# Reading mutations in a minibinder against LipL21

The target is the Leptospira lipoprotein LipL21: MIKKVIVIALSAALLTYCGANTAQKDATSVGDGGWSFEGWGGPPEQRNDGKTPRDTNPKDYYYMKFASRASAKAVAKKSLAMMQSTCREASRLQGASDVVKKMVGETVESASGVSDGEATASVIVGTSAGIVKGVGVYECKATGPGSDPNDVSKDNWEECQCVIYAKFPGGRDALVAKAQEIGK

The starting design is a 72-residue minibinder: SDAEALEEVLRLFRAYVEELERKFSPLDDELAEVDDEDDFDREQEEIDRRFDRIIEEATRRFIRALQERFRR

Predicted complex (target, then binder):
């Protein structure tokens, strides 16, 4: 109980500190990119779309939404390519620690039947080892002023929302199984 | 004790996350300073390589710190 409360509180405090967290309760919210998935497993129907990491178990990836901005220089040049690219890369650079925190926090919560610090440490080690080269960007959408999710001609890439991901071989199930084995 | 072990794990994890944040911040600053469209792809590839190396090295240090504390 206390261990779970501490981890949950730490994860929540670090994930959405930048101002008031807008209530993104569903995928139909205007200006939030529109994705209906976060967490393990990603989009259920897009395994071979060229955007999702291929040739591994889709359950190996943890997904998180992250809002970012294009660089000021890209905006000043009015370069669409630079705005899209810097916004995408900024989401990875700025969101990487958050996806690590969220993935580890959820994994520890999922192993809630394990109550000692050694088992918790093993879960954290296993989760962290999986992210060594696995933090990337799945997809971004324009969310700058004037953008309209129903009209791509109004895309304003001064701001974007992206889905970023981290990888763990074997996914949530492997981490939970490992933690339960250690906790015996 | 169980509570002491958990607190130590969380302390080490927090330090690991803080190292990542500290080391990613310069890359974010460098991305913001890229203004040459002709070199843009090359600059981003270099940032990407440094990002991956930061994650790999920080994660190895964190795992080692946990292993030393808990003797696995």
């Amino acid at each position: 109980m206390i261990k779970k409360v501490i981890v949950i509180a730490l994860s929540a405090a670090l994930l959405t500190y930048c101002g008031a967290n807008t209530a993104q309760k569903d995928a139909t919210s205007v200006g939030d990119g529109g994705w209906s998935f976060e967490g393990w497993g990603g989009p259920p129907e897009q395994r071979n779309d060229g955007k999702t990491p291929r040739d591994t178990n889709p359950k190996d990836y943890y997904y998180m939404k992250f809002a970012s901005r294009a660089s000021a220089k890209a905006v000043a040049k009015k370069s669409l390519a630079m705005m899209q690219s810097t916004c995408r890369e900024a989401s990875r650079l700025q969101g990487a620690s958050d996806v690590v925190k969220k993935m580890v926090g959820e994994t520890v919560e999922s192993a809630s039947g394990v109550s000692d610090g050694e088992a918790t440490a093993s879960v954290i080690v296993g989760t962290s080892a999986g992210i060594v080269k696995g933090v990337g960007v799945y997809e971004c959408k324009a969310t700058g002023p004037g953008s309209d999710p129903n009209d791509v001609s109004k895309d304003n890439w001064e701001e974007c929302q992206c889905v970023i991901y981290a990888k763990f071989p074997g996914g949530r199930d492997a981490l939970v199984a490992k933690a339960q084995e250690i906790g015996k | 004790s169980d509570a002491e072990a958990l607190e130590e794990v969380l302390r080490l994890f927090r330090a690991y996350v803080e190292e990542l944040e500290r080391k990613f911040s310069p890359l974010d600053d460098e991305l913001a300073e890229v203004d040459d469209e002709d070199d843009f792809d090359r600059e981003q590839e270099e940032i990407d390589r440094r990002f991956d190396r930061i994650i790999e090295e920080a994660t190895r240090r964190f795992i080692r710190a946990l292993q030393e504390r808990f003797r696995r």

The binder lays two helices across a largely helical site. On the target, Met82, Leu93, Ala96, Val100, Val125 and Val132 offer nonpolar surface, while Lys73, Glu89, Arg92 and Lys101 supply charge. Every structure and outcome here is computed, so all claims about binding are predictions rather than measurements.

Each round mutates the reference, meaning the best design so far, and is judged against it. Mutations carry forward only when the variant comes out ahead.

## Round 1: Glu33→Gly

What happens when Glu33, in the binder's first helix, gives up its side chain?

Result: The variant comes out behind in the prediction. Glycine keeps the backbone hydrogen bond to target Lys73 but loses the salt bridge to it, and some distant contacts also go. The missing charge and glycine's flexibility may both contribute.

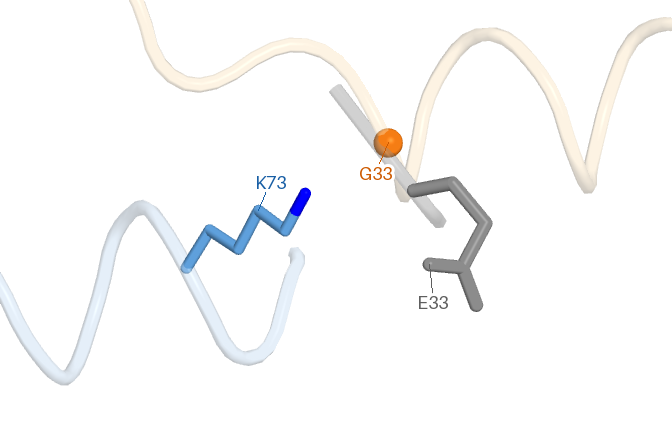
Glu33→Gly is shown beside target Lys73, with the old side chain in gray, the new residue in orange and the target in blue. Only one of the repeated predictions is pictured each time, with dashes for its possible hydrogen bonds; some don't hold up in repeat predictions, and the text doesn't count them.

## Round 2: Asp2→Gln

Does the charge near the binder's amino terminus matter?

Result: The prediction is about level. Asp2 forms a salt bridge with target Lys3 but also lies near the like-charged Asp116, whereas glutamine only grazes target Ser115 and Asp116. Losing an attraction and a repulsion together may cancel out.

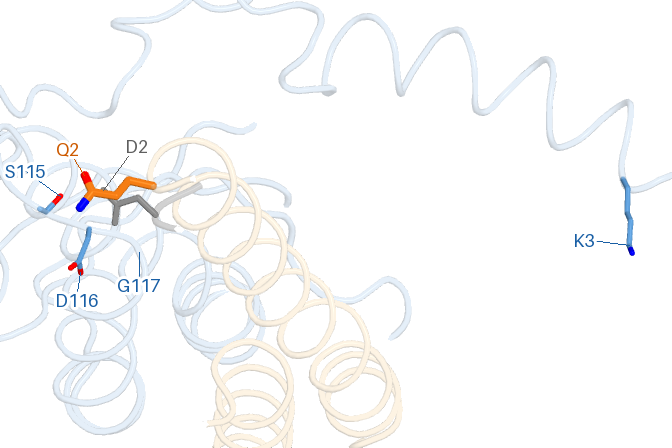
Asp2→Gln appears with target Lys3, Ser115, Asp116 and Gly117.

## Round 3: Asp35→Gln

How does the same substitution fare in the loop between the binder's helices?

Result: This one falls behind. Either residue rests against target Lys73 and makes a backbone hydrogen bond to Lys77, so local contacts do not explain the difference. Far away, binder Phe70 loses touch with target Ala121.

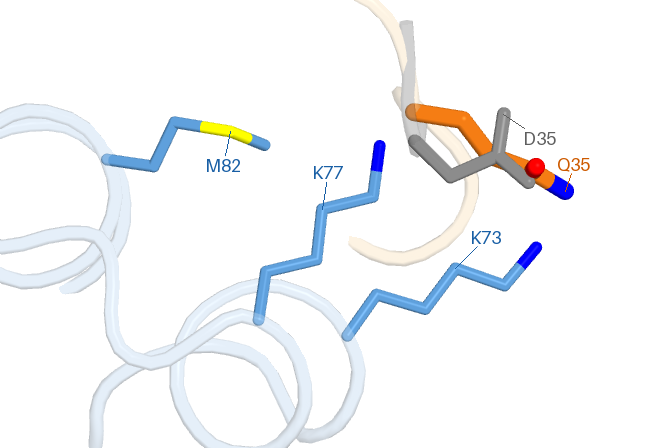
Asp35→Gln is drawn with target Lys73, Lys77 and Met82.

## Round 4: Leu27→Lys, Leu31→Val and Glu33→Leu

What follows from reworking the end of the first helix?

Result: The design lands far behind, with no reliable placement on the target. In the reference, both leucines meet target Leu93, binder Leu31 also reaches target Thr86, Glu89 and Ala90, and binder Glu33 pairs with target Lys73. Adding charge to a nonpolar patch while trimming it could be costly, but no mutation is isolated.

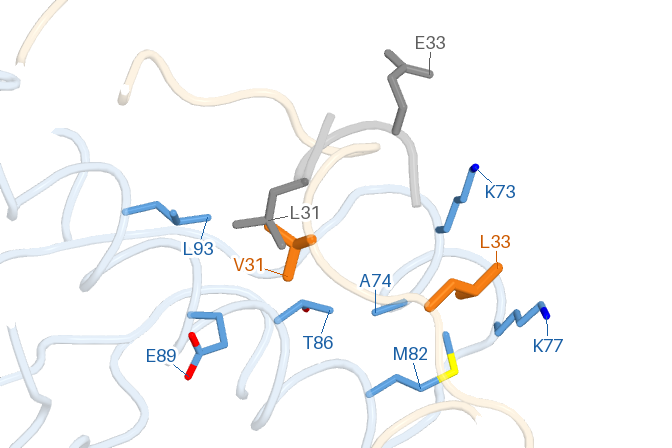
Leu31→Val and Glu33→Leu are shown near target residues including Lys73, Thr86, Glu89 and Leu93.

## Round 5: Phe51→Asn

Can a small amide stand in for an aromatic ring in the second helix?

Result: The variant comes out far behind, and its docking becomes uncertain. Phe51 nestles among target Arg92, Leu93, Ala96 and Val135. Asparagine probably leaves that space underfilled and brings a polar group into mostly greasy surroundings.

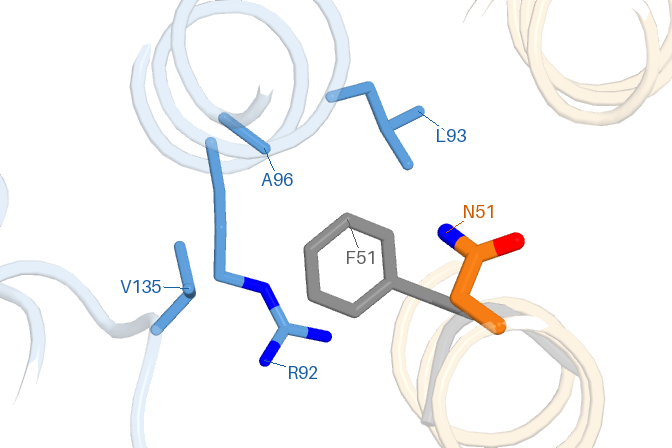
Phe51→Asn, overlaid on the earlier design's pose, is shown with target Arg92, Leu93, Ala96 and Val135.

## Round 6: Asp2→Ser, Ala32→Glu and Arg72→Phe

What if both ends of the binder change, along with position 32?

Result: The variant roughly ties with the reference. Ser2 hydrogen-bonds to the backbone of target Ser115, replacing aspartate's charged interactions. Where alanine and arginine made only glancing contact, Glu32 engages target Ser71 and Ala72, and Phe72 lies against target Ala121, Ser122 and Val125. Added contacts need not improve a prediction.

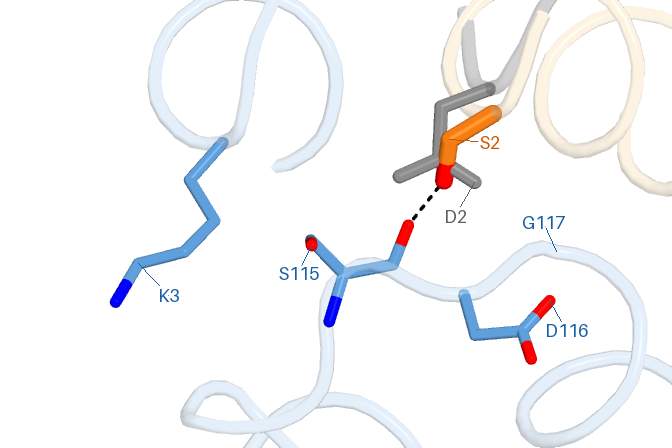
Asp2→Ser appears beside target Lys3, Ser115, Asp116 and Gly117.

## Round 7: Phe24→Leu, Glu33→Ala and Phe40→Trp

How do two smaller side chains and one larger ring fare together?

Result: They leave the design behind the reference. Leu24 only brushes target Ala96, which phenylalanine pressed against, and Ala33 gives up the bonds to target Lys73. Trp40 keeps target Met82 and Ser85 but trades Thr86 for Ala81. Looser contact along the first helix is one possible cause.

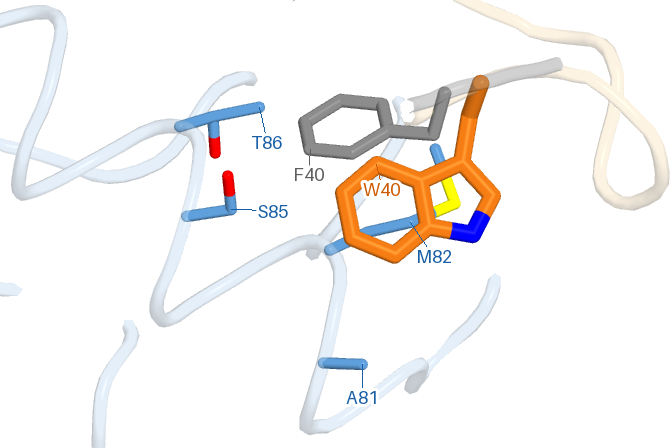
Phe40→Trp is drawn with target Ala81, Met82, Ser85 and Thr86.

## Round 8: Phe13→Arg, Glu33→Met and Phe40→Met

What happens when long, flexible side chains replace two rings and an acid?

Result: The prediction hardly moves. Arg13 keeps target Val104 but loses Val100 and Lys101, while binder Tyr16 and Leu20 pick up target Val100, perhaps compensating. Met40 covers the same target residues as phenylalanine. Met33 retains only the backbone bond to target Lys73, so that salt bridge appears dispensable in this combination.

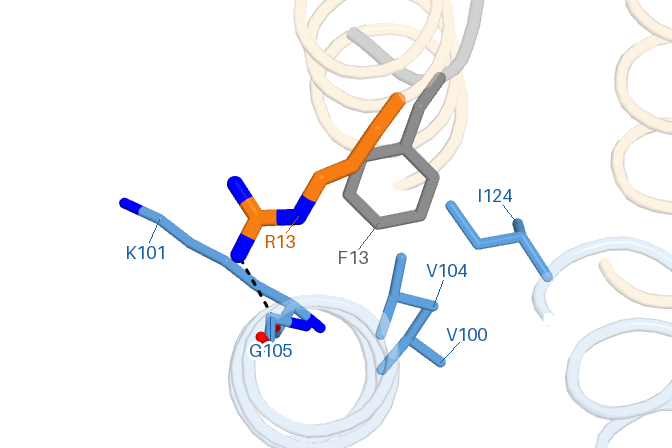
Phe13→Arg is shown among target Val100, Lys101, Val104, Gly105 and Ile124.

## Round 9: Tyr16→Phe, Ile55→Val and Leu66→Val

Do three modest trims change the outcome?

Result: The design stays about even. Phe16 meets target Ser128 more closely than tyrosine does, and Val66 maintains contact with target Val125. Val55 holds target Val132 but releases Ile131 and Val135. These conservative changes seem tolerated together.

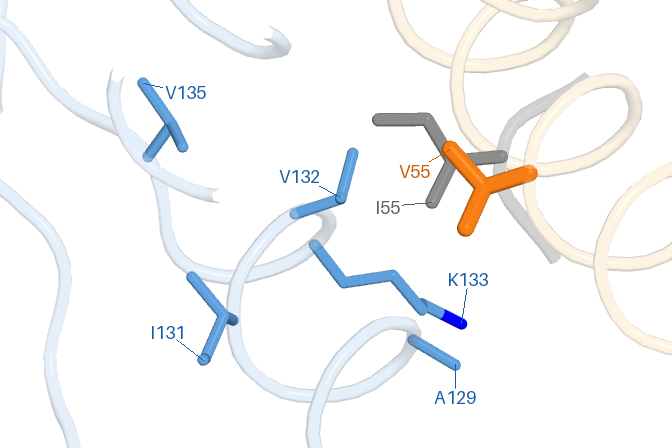
Ile55→Val appears with target Ala129, Ile131, Val132, Lys133 and Val135.

## Round 10: Glu37→Pro, Ile47→Ala and Arg72→Gln

What comes of a proline and an alanine in the second helix, plus a terminal glutamine?

Result: The variant drops far behind, without a trustworthy pose. In the reference, Glu37 contacts target Ser79 and Met82, Ile47 meets target Leu93, and Arg72 scarcely reaches target Glu118. Lost nonpolar packing or proline's backbone constraint could be responsible.

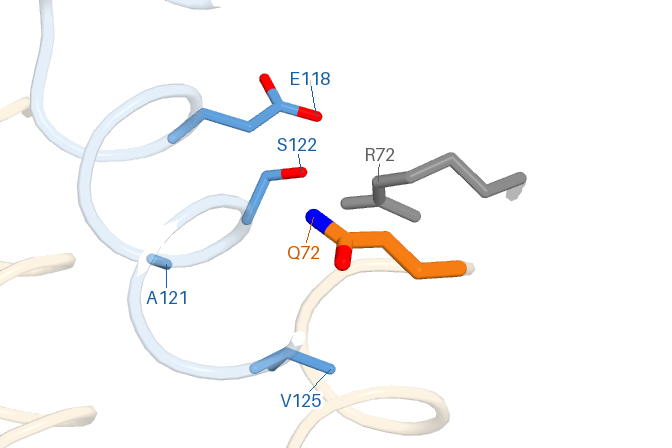
Arg72→Gln is drawn near target Glu118, Ala121, Ser122 and Val125.

## Round 11: Glu21→Lys, Asp35→Asn and Ile55→Thr

How does a charge reversal combine with two neutral polar replacements?

Result: The combination finishes far behind and docks differently. Glu21 has a hydrogen bond to target Ser97 and a salt bridge to Lys101, whereas lysine merely skims target Leu93. Asn35 loses the backbone bond to target Lys77, and Thr55 leaves the nonpolar patch around target Val132. With the binder repositioned, the causes cannot be separated.

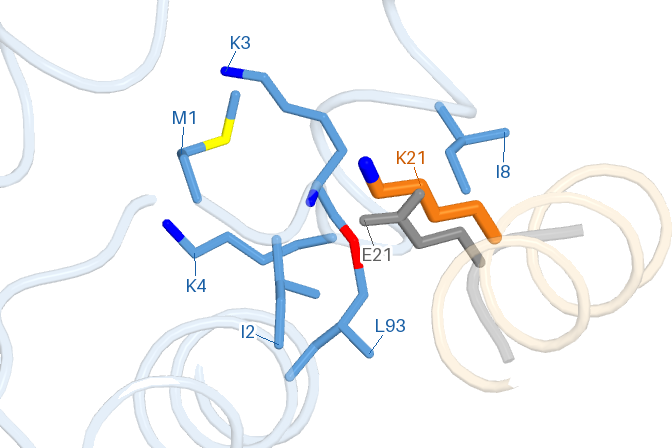
Glu21→Lys, with the old binder overlaid on the new pose, is shown with target residues including Lys3, Lys4 and Leu93.

## Round 12: Leu20→Tyr, Asp48→Lys and Glu56→Asp

What about a new ring, a reversed charge and a shorter acid?

Result: The prediction puts this design far behind and cannot place it confidently. In the reference, Leu20 grazes target Val100, Asp48 forms a salt bridge with target Arg92, and Glu56 leans on target Val132. Lysine might repel that arginine, despite nearby target Glu89, or tyrosine might crowd the interface.

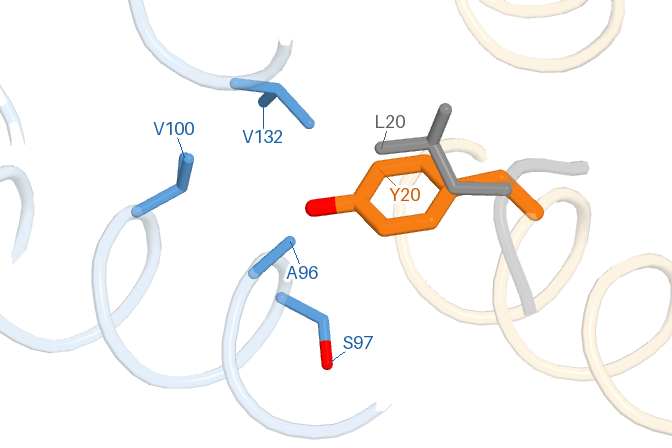
Leu20→Tyr appears with target Ala96, Ser97, Val100 and Val132.

## Round 13: Asp28→Ala

What happens when an acid in the first helix shrinks to a methyl group?

Result: The variant comes out ahead and becomes the reference. Alanine gives up the hydrogen bond to target Gln94 but still touches that residue and adds Ala90. The pose shifts, bringing binder Phe24 against target Val132 and breaking the salt bridge between binder Glu21 and target Lys101. A small nonpolar group may let the helix settle without the cost of burying a charge.

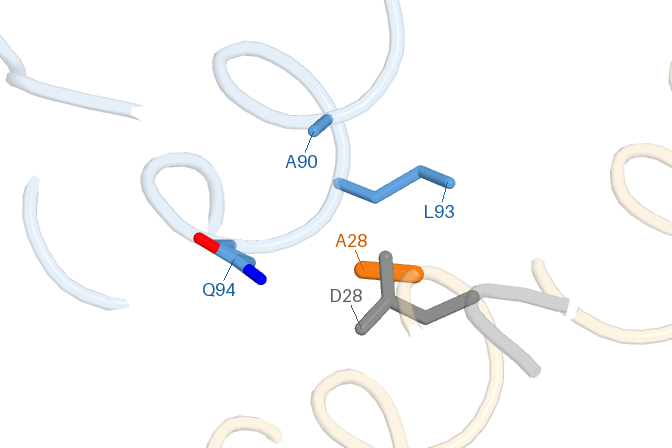
Asp28→Ala is shown beside target Ala90, Leu93 and Gln94.

## Round 14: Ala5→Thr, Ala32→Gly and Ile55→Val

With Ala28 in place, what do three small changes in size do?

Result: Together they move ahead, and all three join the reference. Thr5 firms up a faint contact with target Gly117, and Gly32 makes a backbone hydrogen bond to target Ser71, which alanine only brushed. Val55 keeps isoleucine's current partners, target Ala129, Val132 and Lys133. The new contacts may explain the gain, though no single mutation can claim it.

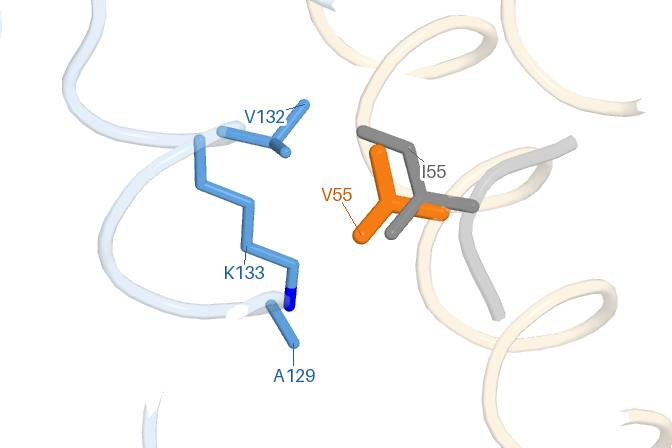
Ile55→Val is drawn with target Ala129, Val132 and Lys133.

## Round 15: Tyr16→Phe, Leu31→Val and Phe70→Leu

How does this reference respond to three smaller nonpolar side chains?

Result: The variant comes out behind. Phe16 preserves the contact with target Ser128, Val31 adds target Thr86 to Glu89, and Leu70 reaches target Glu118 where phenylalanine had no consistent partner. However, binder Phe40 loses target Met82 and Glu89, which may outweigh those additions.

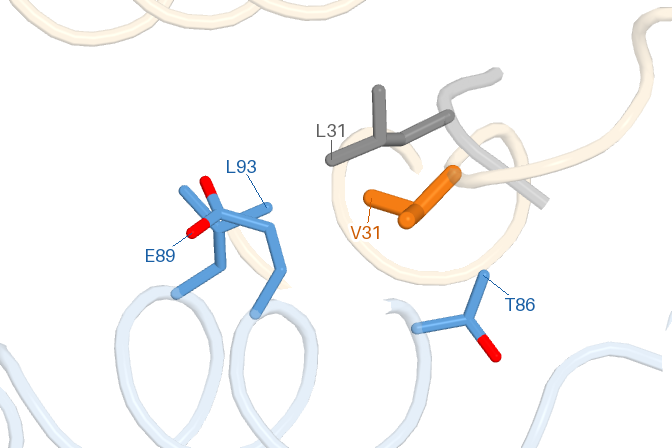
Leu31→Val appears near target Thr86, Glu89 and Leu93.

## Round 16: Tyr16→Glu

Can an acid take the place of the ring at binder position 16?

Result: The mutation leaves the design far behind. Tyrosine rests on target Ser128, while glutamate finds no lasting partner. Binder Leu27 also loses its packing against target Leu93, as does binder Glu56 against target Lys133. Since phenylalanine keeps the local contact, the ring probably matters more than its hydroxyl.

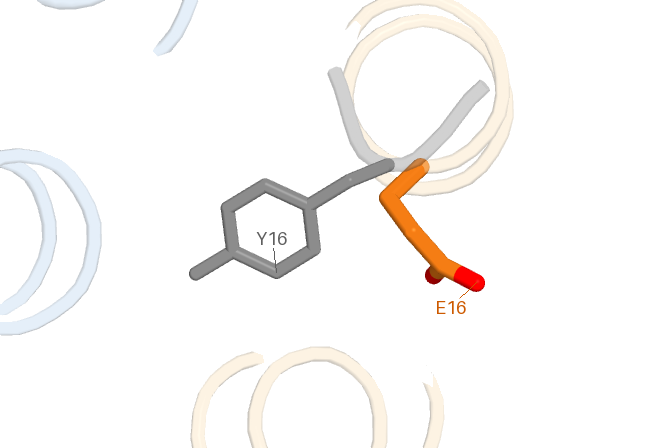
Tyr16→Glu is shown with the old binder overlaid on the new pose and no target residue near enough to draw.

## What the target wants

The best design comes from round 14 and carries Ala5→Thr, Asp28→Ala, Ala32→Gly and Ile55→Val. It comes out far ahead of the start, with a confidently predicted interface.

Its sequence is: SDAETLEEVLRLFRAYVEELERKFSPLADELGEVDDEDDFDREQEEIDRRFDRIVEEATRRFIRALQERFRR

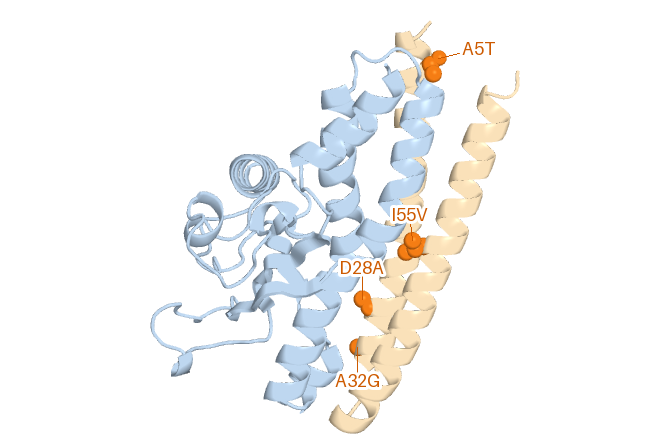
The final complex shows the target in pale blue, the binder in pale orange and the side chains that differ from the start as orange spheres.

The predictions favor a nonpolar center, with binder Leu27, Ile47 and Phe51 around target Leu93, and binder Phe24 and Phe51 against target Ala96 and Val132. Single mutations give the clearest preferences: a bulky hydrophobic ring at binder position 51, an aromatic rather than an acid at 16, and alanine over aspartate at 28.

Around that center, the favored model places binder Phe40 over target Met82, and pairs binder Glu33 and Asp35 with target Lys73, binder Asp48 with target Arg92, and binder Glu56 with target Lys133. Binder Thr5, Gly32 and Val55 are supported only as a group, while position 2 appears permissive.

The predictions disfavor Asn51, Glu16, Gly33 and Gln35 in the binder. More tentatively, since the evidence comes from combined mutations, they argue against shrinking Leu31 or Ile47, placing a charge at position 27, or reversing the acids at 21 and 48.